# An antibody Fv against a bacterial glutaredoxin domain

The starting design was an antibody Fv set against a helix and the neighbouring loops of a bacterial glutaredoxin domain-containing protein.

Target sequence: MKEVIVYSKNLCGYCVQAKNWLKSKNIEFKEINIEEQLEAREFVISQGHRTMPQIYIEGQSIGGYQQLIQLNESAFN

Starting design: VH: QVQLVQSGGEVKKPGASVKVSCKASGYTFNKYIISWVRQAPGQGLEWMGWIIPKNLVTKYAQKVQGRVSMTIDTHTSTANMELRSLRSDDTAVYYCAKEDIPLKYESDDDDGNVWGQGTTVTVSS VL: DVVMTQSPLSLPVTLGQPASISCRSSQSVLDFLDDILLSWFQQRPGQSPRRLIYKASNRASGVPDRFSGSGSGTDFTLKISRVEAEDVGVYYCMQSVHPPYTFGGGTKVEIK

Predicted structure:
Amino acid sequence: MKEVIVYSKNLCGYCVQAKNWLKSKNIEFKEINIEEQLEAREFVISQGHRTMPQIYIEGQSIGGYQQLIQLNESAFN
Amino acid sequence: QVQLVQSGGEVKKPGASVKVSCKASGYTFNKYIISWVRQAPGQGLEWMGWIIPKNLVTKYAQKVQGRVSMTIDTHTSTANMELRSLRSDDTAVYYCAKEDIPLKYESDDDDGNVWGQGTTVTVSS
Amino acid sequence: DVVMTQSPLSLPVTLGQPASISCRSSQSVLDFLDDILLSWFQQRPGQSPRRLIYKASNRASGVPDRFSGSGSGTDFTLKISRVEAEDVGVYYCMQSVHPPYTFGGGTKVEIK
Repeated sequence: MKEVIVYSKNLCGYCVQAKNWLKSKNIEFKEINIEEQLEAREFVISQGHRTMPQIYIEGQSIGGYQQLIQLNESAFN
Repeated sequence: QVQLVQSGGEVKKPGASVKVSCKASGYTFNKYIISWVRQAPGQGLEWMGWIIPKNLVTKYAQKVQGRVSMTIDTHTSTANMELRSLRSDDTAVYYCAKEDIPLKYESDDDDGNVWGQGTTVTVSS
Repeated sequence: DVVMTQSPLSLPVTLGQPASISCRSSQSVLDFLDDILLSWFQQRPGQSPRRLIYKASNRASGVPDRFSGSGSGTDFTLKISRVEAEDVGVYYCMQSVHPPYTFGGGTKVEIK
């Protein structure tokens, strides 16, 4: 069971869809809203990210919603 | 004076590797992204990826993922791009370019975009 | 991948006359700060590309004010108010929101 982190922002449709997709697969995750945590905002900027959400599995960026939904369940084990 | 000076052109056989260097001067190297873009003969521009010199984070275009490595030598302010397993359709002029980091680098002085002179790589049997 | 479609592919112009180049993206090019990450580049014959416009409408440093960018959503335009001989070359739009970053196919500007 790998650690899954979703970086999100307010008023973000793809953020909602990413969380719903993870819930539908019974995958536990932590959400970090970049508007609530300045350090998280600085982190995503430092990584060159330009869109939300940004999904990390075991500390590795896998991209956003469209990349997330292409993964099979083995990516999370 | 901001400048990106690239290594010279190369002729390679299919299956070989090429390493193109890009030496930066005239600016604070760690403040800007280095992007790599190629242009096949008579064709448009194709983005290959970027590297952030400050933290060595890279992003590669999926088309070259697995064959490309982008690295930084901070002592010489040099970015390198290596492309492996060359094919004839890798024949192109390869450019490095200095780009802004998106958020904290909103500046009205110098726009932060400067391109190297290009490096011609020819892959032929 | 975001497809960037430019028109026209070839643009013969008379010196001193206006020119207009269109670029359409297959999807939104807004970043998470609501900035439009759409750039225009000029490539003169035998030279490296040079950025003219960033964030859809901002002129890069040293770019003459006869160049302007506009647009929103997925439709963008580069205009040259009065074409000069030095404006000959190929013009590219590029989006830099969604990796892989993608360029339009180019518009070749020539003097007729």

Residues are numbered sequentially along each chain. Light-chain Phe32 lay against the target's Lys9, Ile34, Arg50, Thr51 and Met52, all in loops. Heavy-chain Pro102 and light-chain Asp31, Leu37 and Ser96 also met target Arg50, and heavy-chain Trp50 rested on target Gly48. Along the target's helix, heavy-chain Leu103 packed against Ile45 and heavy-chain Asn55 hydrogen-bonded to the backbone of Ser46.

Every structure and binding outcome here was computed, and none was measured. Each step made one or more substitutions in the incumbent, the best design up to that point.

## Around the target's Arg50

The first step changed light-chain Ser96 to Ile in CDR-L3, where the serine hydrogen-bonded to target Arg50. Per the model, this probably did not alter affinity. Isoleucine kept the hydrogen bond made by the backbone, so the hydroxyl seemed dispensable. Elsewhere, heavy-chain Tyr105 reached target Ile45, while heavy-chain Trp50 left target Gly48.

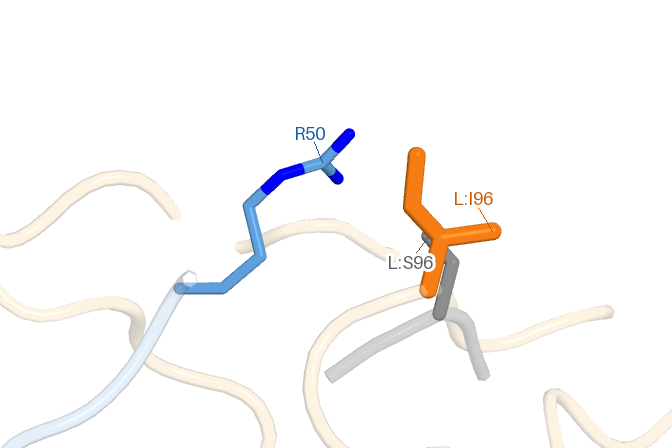
Light-chain Ser96 to Ile beside Arg50, with the old side chain gray, the new one orange and the target blue. In every panel, a dashed line is a polar contact in that particular model; the description keeps to bonds found in a majority of the models.

Step two combined heavy-chain Ile33 to Leu, heavy-chain Asn55 to Val and light-chain Phe32 to Tyr. Ile33 had grazed target Arg50, Asn55 had bonded to target Ser46, and Phe32 had nestled among the target's loops. Judged against the incumbent, the variant's predicted hold was looser. Leucine still grazed Arg50, and tyrosine kept the ring's contacts and added target Val44. Valine's side chain cannot hydrogen-bond, making the lost link to Ser46 a plausible, though unisolated, cause.

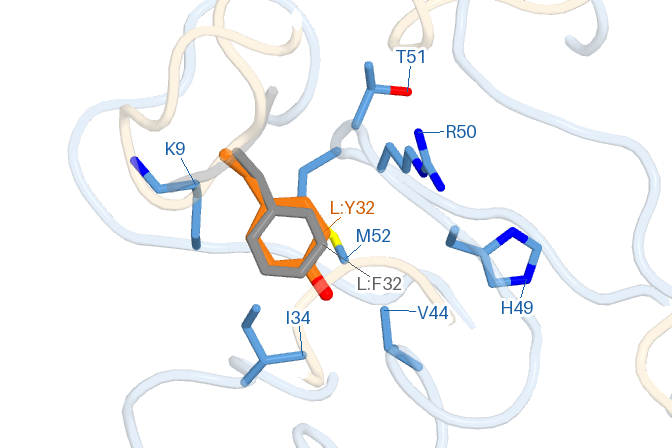
Light-chain Phe32 to Tyr among target residues including Lys9, Ile34, Val44 and Arg50.

Next came heavy-chain Ile33 to Phe, light-chain Asp31 to Pro and light-chain Tyr101 to Thr. Asp31 had leaned on target Arg50, while the other two only brushed it. With these introduced, the modelled complex was much weaker. No reliable pose emerged, so contacts could not explain why, though a proline might have distorted CDR-L1 just beside Phe32.

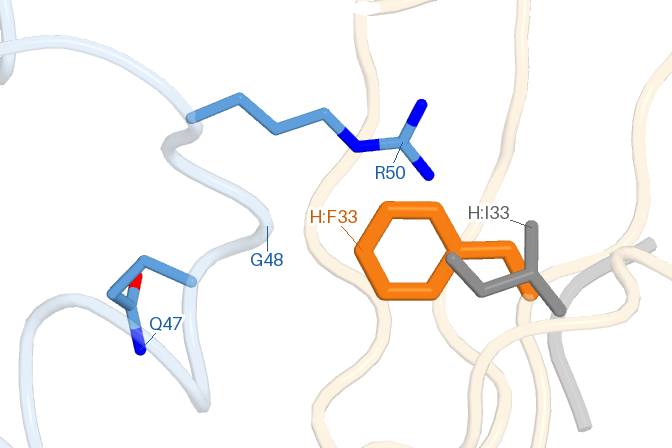
Heavy-chain Ile33 to Phe, laid onto the earlier design's pose, near target Gln47, Gly48 and Arg50.

Step four changed heavy-chain Ile101 to Leu, light-chain Asp31 to Ser and light-chain Ser96 to Asp. Ile101 had no stable target contact, whereas both light-chain residues met target Arg50. Predicted affinity increased, and this variant became the incumbent. Leu101 also stayed clear, Ser31 barely reached the arginine, and Asp96 formed a salt bridge with it while keeping the backbone bond. Moving the negative charge may have helped, but no substitution could be credited alone.

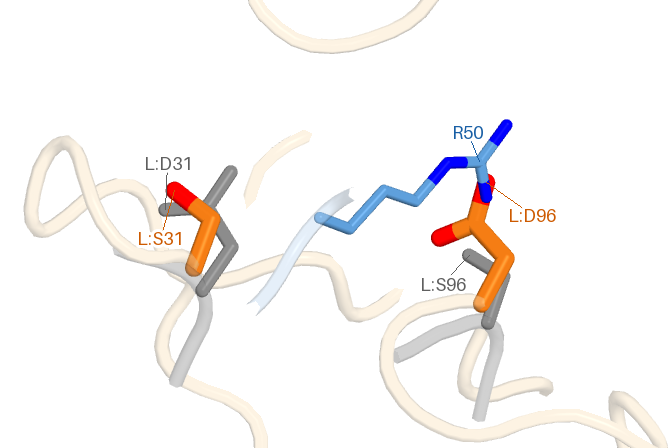
Light-chain Ser96 to Asp and Asp31 to Ser around target Arg50.

Light-chain Tyr101, by now packed against target Arg50 and hydrogen-bonded to it, was then changed to Phe. This produced no net change in predicted binding. The ring still packed without the hydrogen bond, suggesting that the hydroxyl added little.

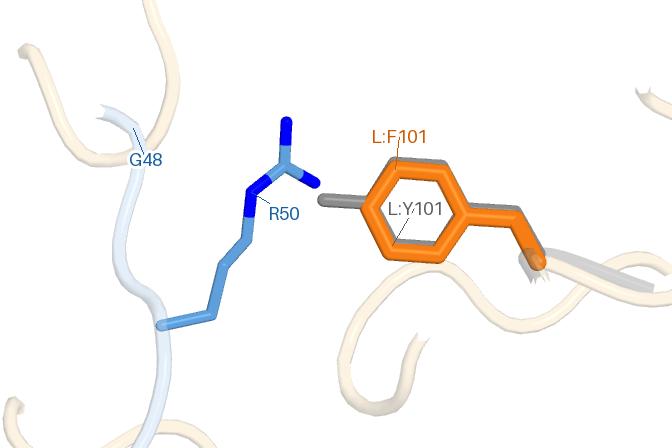
Light-chain Tyr101 to Phe near target Gly48 and Arg50.

Step six changed light-chain Asp96 to Lys, reversing the charge of the residue paired with target Arg50. According to the model, affinity probably stayed about the same. Lysine hardly touched the arginine, while heavy-chain Tyr105 and light-chain Leu33 picked up packing on target Ile45. Either those contacts compensated, or the salt bridge mattered less than its chemistry suggested.

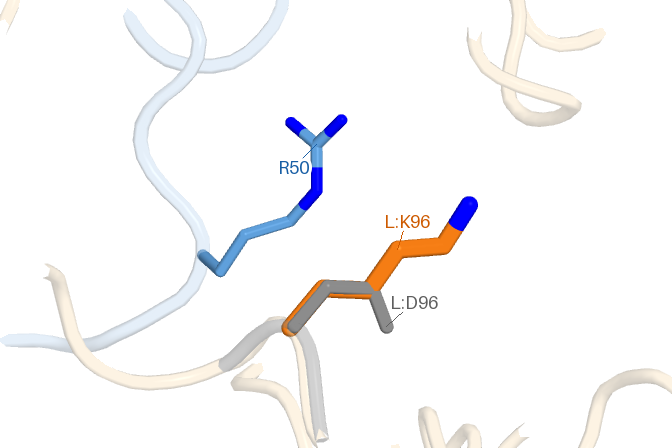
Light-chain Asp96 to Lys beside target Arg50.

Heavy-chain Ile33 to Thr followed, at a CDR-H1 position that only grazed target Arg50. The predicted hold was neither firmer nor looser than the incumbent's. The smaller, polar threonine made no lasting contact, and apparently there had been little to lose. The design from step four remained the incumbent.

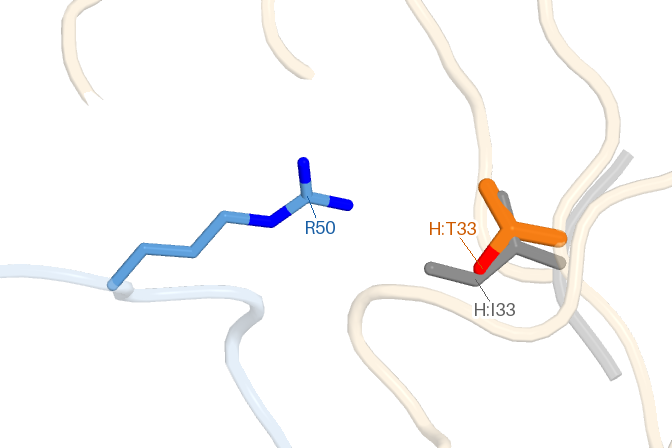
Heavy-chain Ile33 to Thr near target Arg50.

## The target's helix and the loops beside it

Step eight changed heavy-chain Pro102 to Tyr in CDR-H3, where the proline had rested on target Arg50. The modelled complex was tighter, and the substitution was carried forward. Tyrosine packed against target Ile45 instead. Its broad ring probably covered that hydrophobic helix residue in a way that compact proline could not, and removing the proline may also have freed the loop.

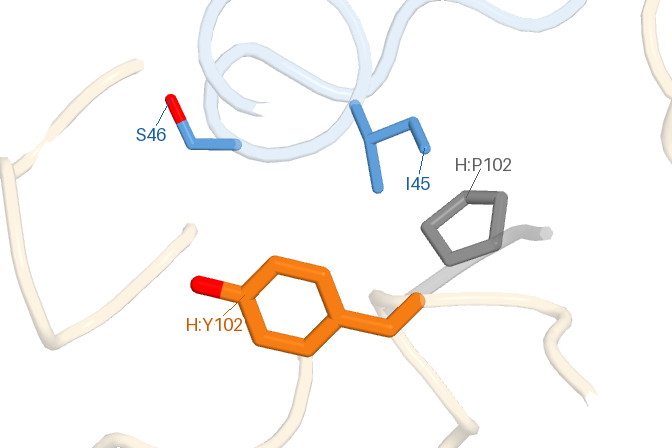
Heavy-chain Pro102 to Tyr by target Ile45 and Ser46, with the old binder laid onto the new pose.

Step nine brought heavy-chain Leu56 to Arg, heavy-chain Tyr105 to Lys and light-chain Leu33 to Asp. Neither heavy-chain residue had a persistent target contact, and Leu33 skimmed target Arg41 and Ile45. Computed affinity increased, and all three entered the incumbent.

Arg56 and Lys105 made no lasting contacts, but Asp33 formed a salt bridge with target Arg41. CDR-H3 also shifted. Heavy-chain Leu101 gained packing on target Ile45 and a backbone hydrogen bond to target Arg50, and heavy-chain Tyr102 packed on that arginine as heavy-chain Leu103 left it. The charge pair and the reseated loop were both plausible contributors.

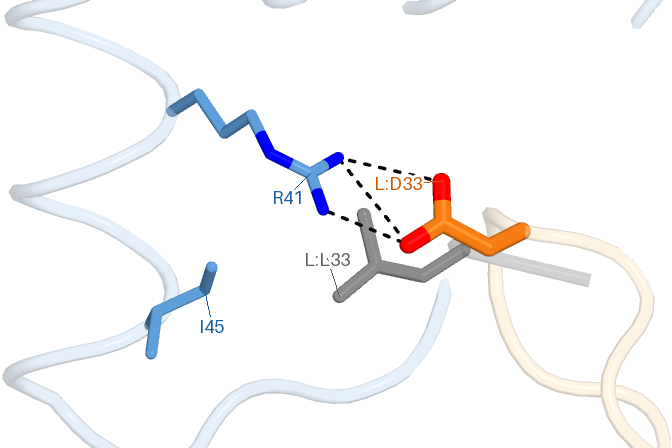
Light-chain Leu33 to Asp facing target Arg41 and Ile45.

Step ten combined heavy-chain Lys104 to Glu, light-chain Phe32 to Arg and light-chain Asp96 to Glu. Lys104 had no regular partner, Asp96 paired with target Arg50, and Phe32's contacts now extended to target Val44 and Ile45. Together these produced a large loss in predicted binding. The model found no dependable pose. An arginine between the target's Lys9 and Arg50 might have been repelled, but it was not tested alone.

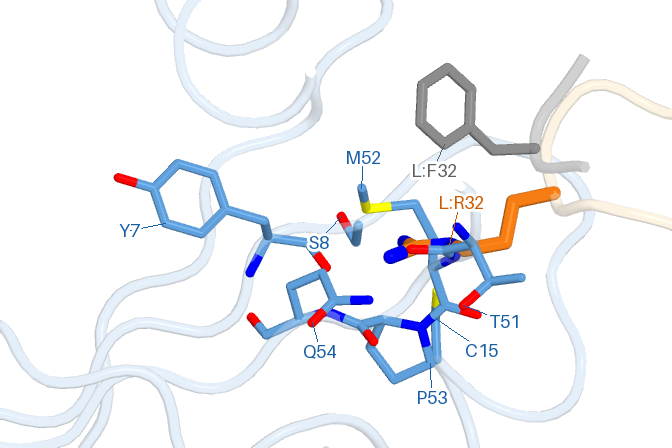
Light-chain Phe32 to Arg, laid onto the earlier design's pose, near target residues including Tyr7, Thr51, Met52 and Pro53.

Then came heavy-chain Leu101 to Pro, heavy-chain Tyr102 to Thr and light-chain Asp33 to Glu. Both heavy-chain residues had engaged target Ile45 and Arg50, and Asp33 had paired with target Arg41. Per the model, the combination probably lowered affinity. Glutamate kept the salt bridge, but proline and threonine both lost steady contact. That pointed toward CDR-H3, even though heavy-chain Leu103 returned to Arg50.

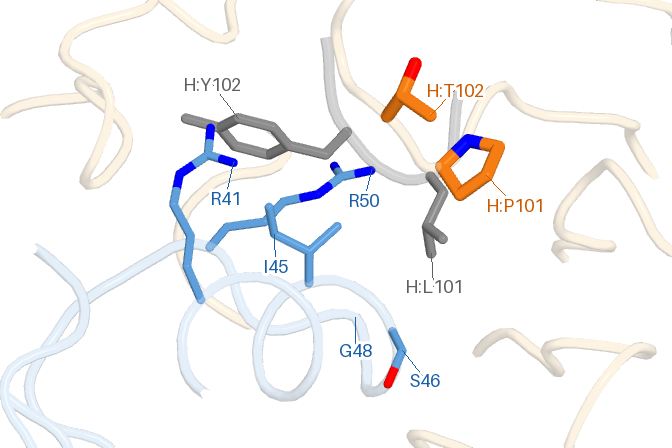
Heavy-chain Leu101 to Pro and Tyr102 to Thr near target residues including Ile45 and Arg50.

Step twelve changed heavy-chain Val57 to Thr in CDR-H2, where valine lightly touched target Gln47. The predicted hold matched the incumbent's, and valine stayed. Threonine did hydrogen-bond to Gln47, but at the edge of an interface such a bond may merely replace one with water.

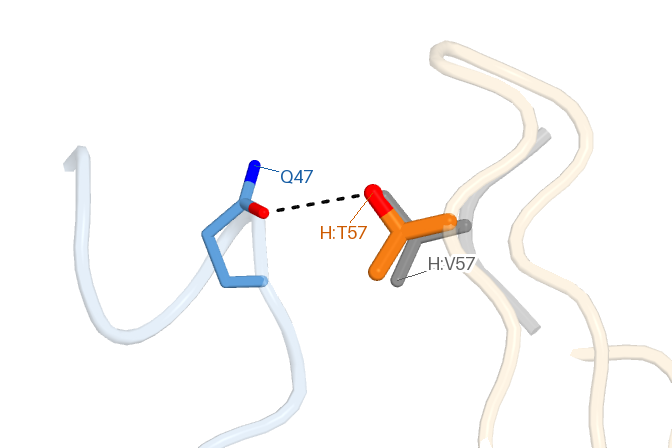
Heavy-chain Val57 to Thr beside target Gln47.

## CDR-L1 and its neighbours

Step thirteen made heavy-chain Trp50 to Arg, light-chain Phe32 to Val and light-chain Asp33 to Glu. Trp50 had covered target Gly48, Phe32 had spanned the target's loops and helix, and Asp33 had paired with target Arg41. The modelled complex was far weaker.

The new arginine bonded to the backbone of target Gln47. Valine kept some loop contacts and added a backbone bond to target Lys9, but lost target Ile34, Val44 and Ile45. Glutamate scarcely reached Arg41 this time, and heavy-chain Leu101 lost its bond to target Arg50. The new hydrogen bonds apparently could not offset these losses.

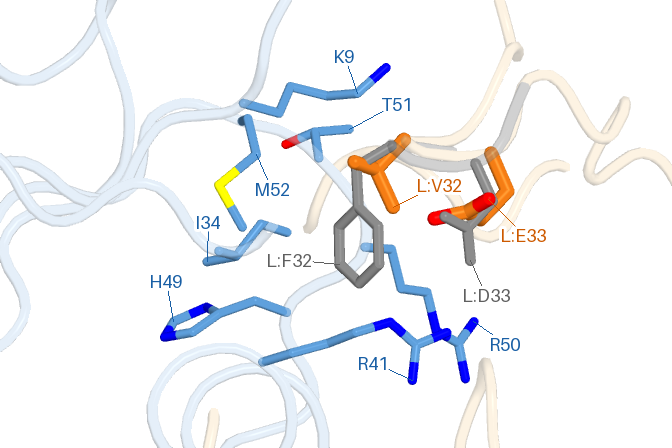
Light-chain Phe32 to Val and Asp33 to Glu among target residues including Lys9, Ile34, Arg41 and Arg50.

Step fourteen changed only light-chain Phe32 to Pro, at a residue that both packed widely and bonded backbone to backbone with target Arg50. Predicted affinity decreased sharply, and no trustworthy pose remained. Proline lacks both the aromatic ring and a backbone amide hydrogen, so it could have disrupted packing, hydrogen bonding and loop shape at once.

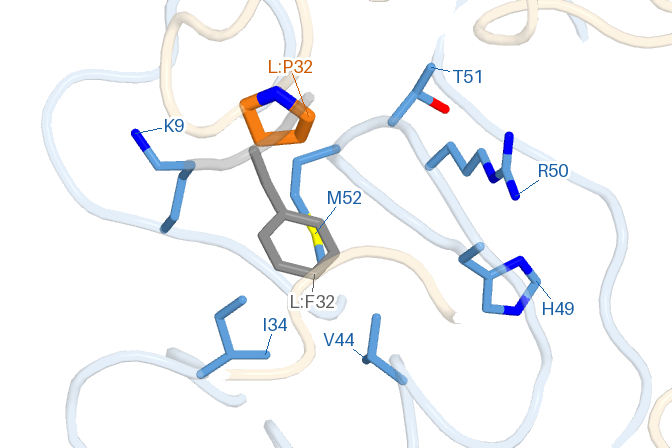
Light-chain Phe32 to Pro among target residues including Lys9, Ile34, Arg50 and Met52.

Light-chain Leu37 to Asp replaced a side chain that lay against target Arg50. It produced no net change in computed binding and was not kept. Aspartate formed a salt bridge with the arginine, and light-chain Val97 also gained contact there. With light-chain Asp96 already paired to Arg50, another acid perhaps offered no more than leucine's packing had.

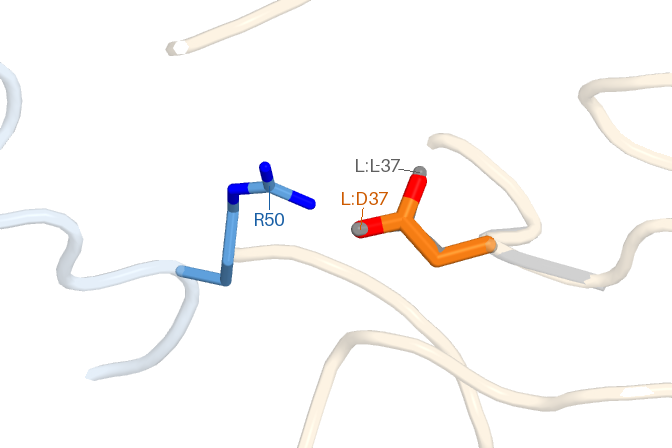
Light-chain Leu37 to Asp beside target Arg50.

Step sixteen combined heavy-chain Asn55 to Ser, light-chain Leu30 to Phe and light-chain Asp96 to Phe. These residues had respectively bonded to target Ser46, brushed target Thr51 and paired with target Arg50. The model indicated a probable steep drop in affinity. All three replacements made only glancing contact, while heavy-chain Leu101 left target Ile45 and heavy-chain Tyr102 left Arg50. Since position 96 had tolerated lysine earlier, the lost salt bridge alone seemed an insufficient explanation.

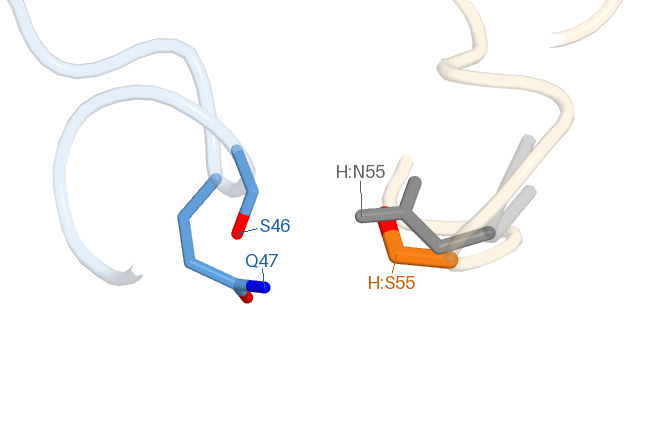
Heavy-chain Asn55 to Ser near target Ser46 and Gln47.

Step seventeen changed light-chain Phe32 to Glu, Leu37 to Arg and Tyr101 to Gly. Phe32 and Leu37 had both pressed on target Arg50, and Tyr101 had only skirted it and target Gly48. The predicted hold was much looser than the incumbent's. Without a credible pose, the cause remained uncertain, though losing the phenylalanine and placing a positive charge beside Arg50 were both candidates.

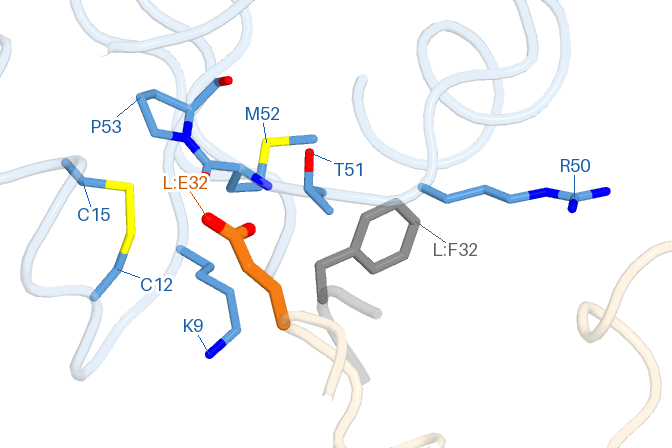
Light-chain Phe32 to Glu, laid onto the earlier design's pose, near target residues including Lys9, Arg50, Thr51 and Met52.

Step eighteen made heavy-chain Tyr102 to Phe, light-chain Ser31 to Leu and light-chain Asp33 to Leu. Tyr102 had covered target Ile45 and Arg50, Ser31 had grazed Arg50, and Asp33 had paired with target Arg41. The modelled complex was much weaker.

Phe102 packed on target Ile45 and Ser46, Leu31 on target Arg50, and Leu33 on target Lys9 and Cys12. The Arg41 salt bridge disappeared, as did the backbone bonds from heavy-chain Asp100 and Leu101 to Arg50 and Leu101's packing on Ile45. The more hydrophobic combination seemed to have shifted the binder at the expense of its polar contacts.

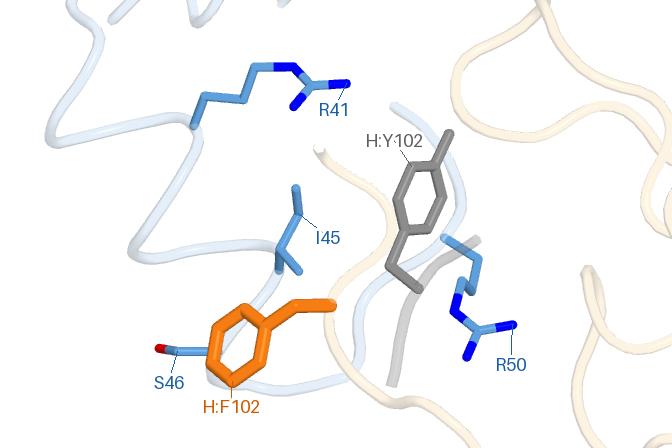
Heavy-chain Tyr102 to Phe near target Arg41, Ile45, Ser46 and Arg50.

## The interface as a whole

The best design came from step nine, with a confidently modelled interface and far better predicted binding than the start. It carried heavy-chain Leu56 to Arg, Ile101 to Leu, Pro102 to Tyr and Tyr105 to Lys, along with light-chain Asp31 to Ser, Leu33 to Asp and Ser96 to Asp.

Final design: VH: QVQLVQSGGEVKKPGASVKVSCKASGYTFNKYIISWVRQAPGQGLEWMGWIIPKNRVTKYAQKVQGRVSMTIDTHTSTANMELRSLRSDDTAVYYCAKEDLYLKKESDDDDGNVWGQGTTVTVSS VL: DVVMTQSPLSLPVTLGQPASISCRSSQSVLSFDDDILLSWFQQRPGQSPRRLIYKASNRASGVPDRFSGSGSGTDFTLKISRVEAEDVGVYYCMQDVHPPYTFGGGTKVEIK

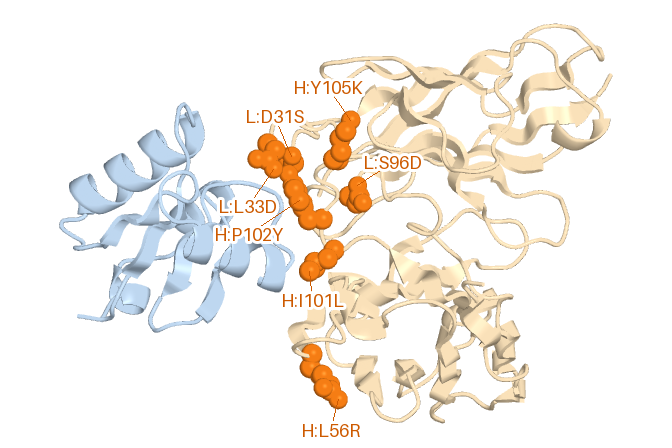
The whole final complex, with the target pale blue, the binder pale orange and the side chains that differ from the start as orange spheres.

The predictions favored phenylalanine at light-chain 32, spanning the target's loops and helix with its backbone bonded to target Arg50. Every variant that replaced it fared worse, although only proline was tested alone. They also favored hydrophobic cover for target Ile45 from heavy-chain Leu101 and Tyr102, the tyrosine being the only gain traced to a single substitution.

Target Arg50 was best served by backbone hydrogen bonds from heavy-chain Asp100 and Leu101 and from the light chain, with packing from light-chain Leu37. Aspartate at light-chain 96 suited it but was replaceable. With less direct evidence, the predictions favored aspartate at light-chain 33 facing target Arg41, heavy-chain Asn55 bonding to target Ser46, and heavy-chain Trp50 over target Gly48.

They argued against proline at light-chain 32 and, from combined substitutions, against small or charged residues there and against changes that drew CDR-H3 away from the target. An extra acid beside target Arg50 or an extra hydrogen bond to target Gln47 brought no predicted benefit.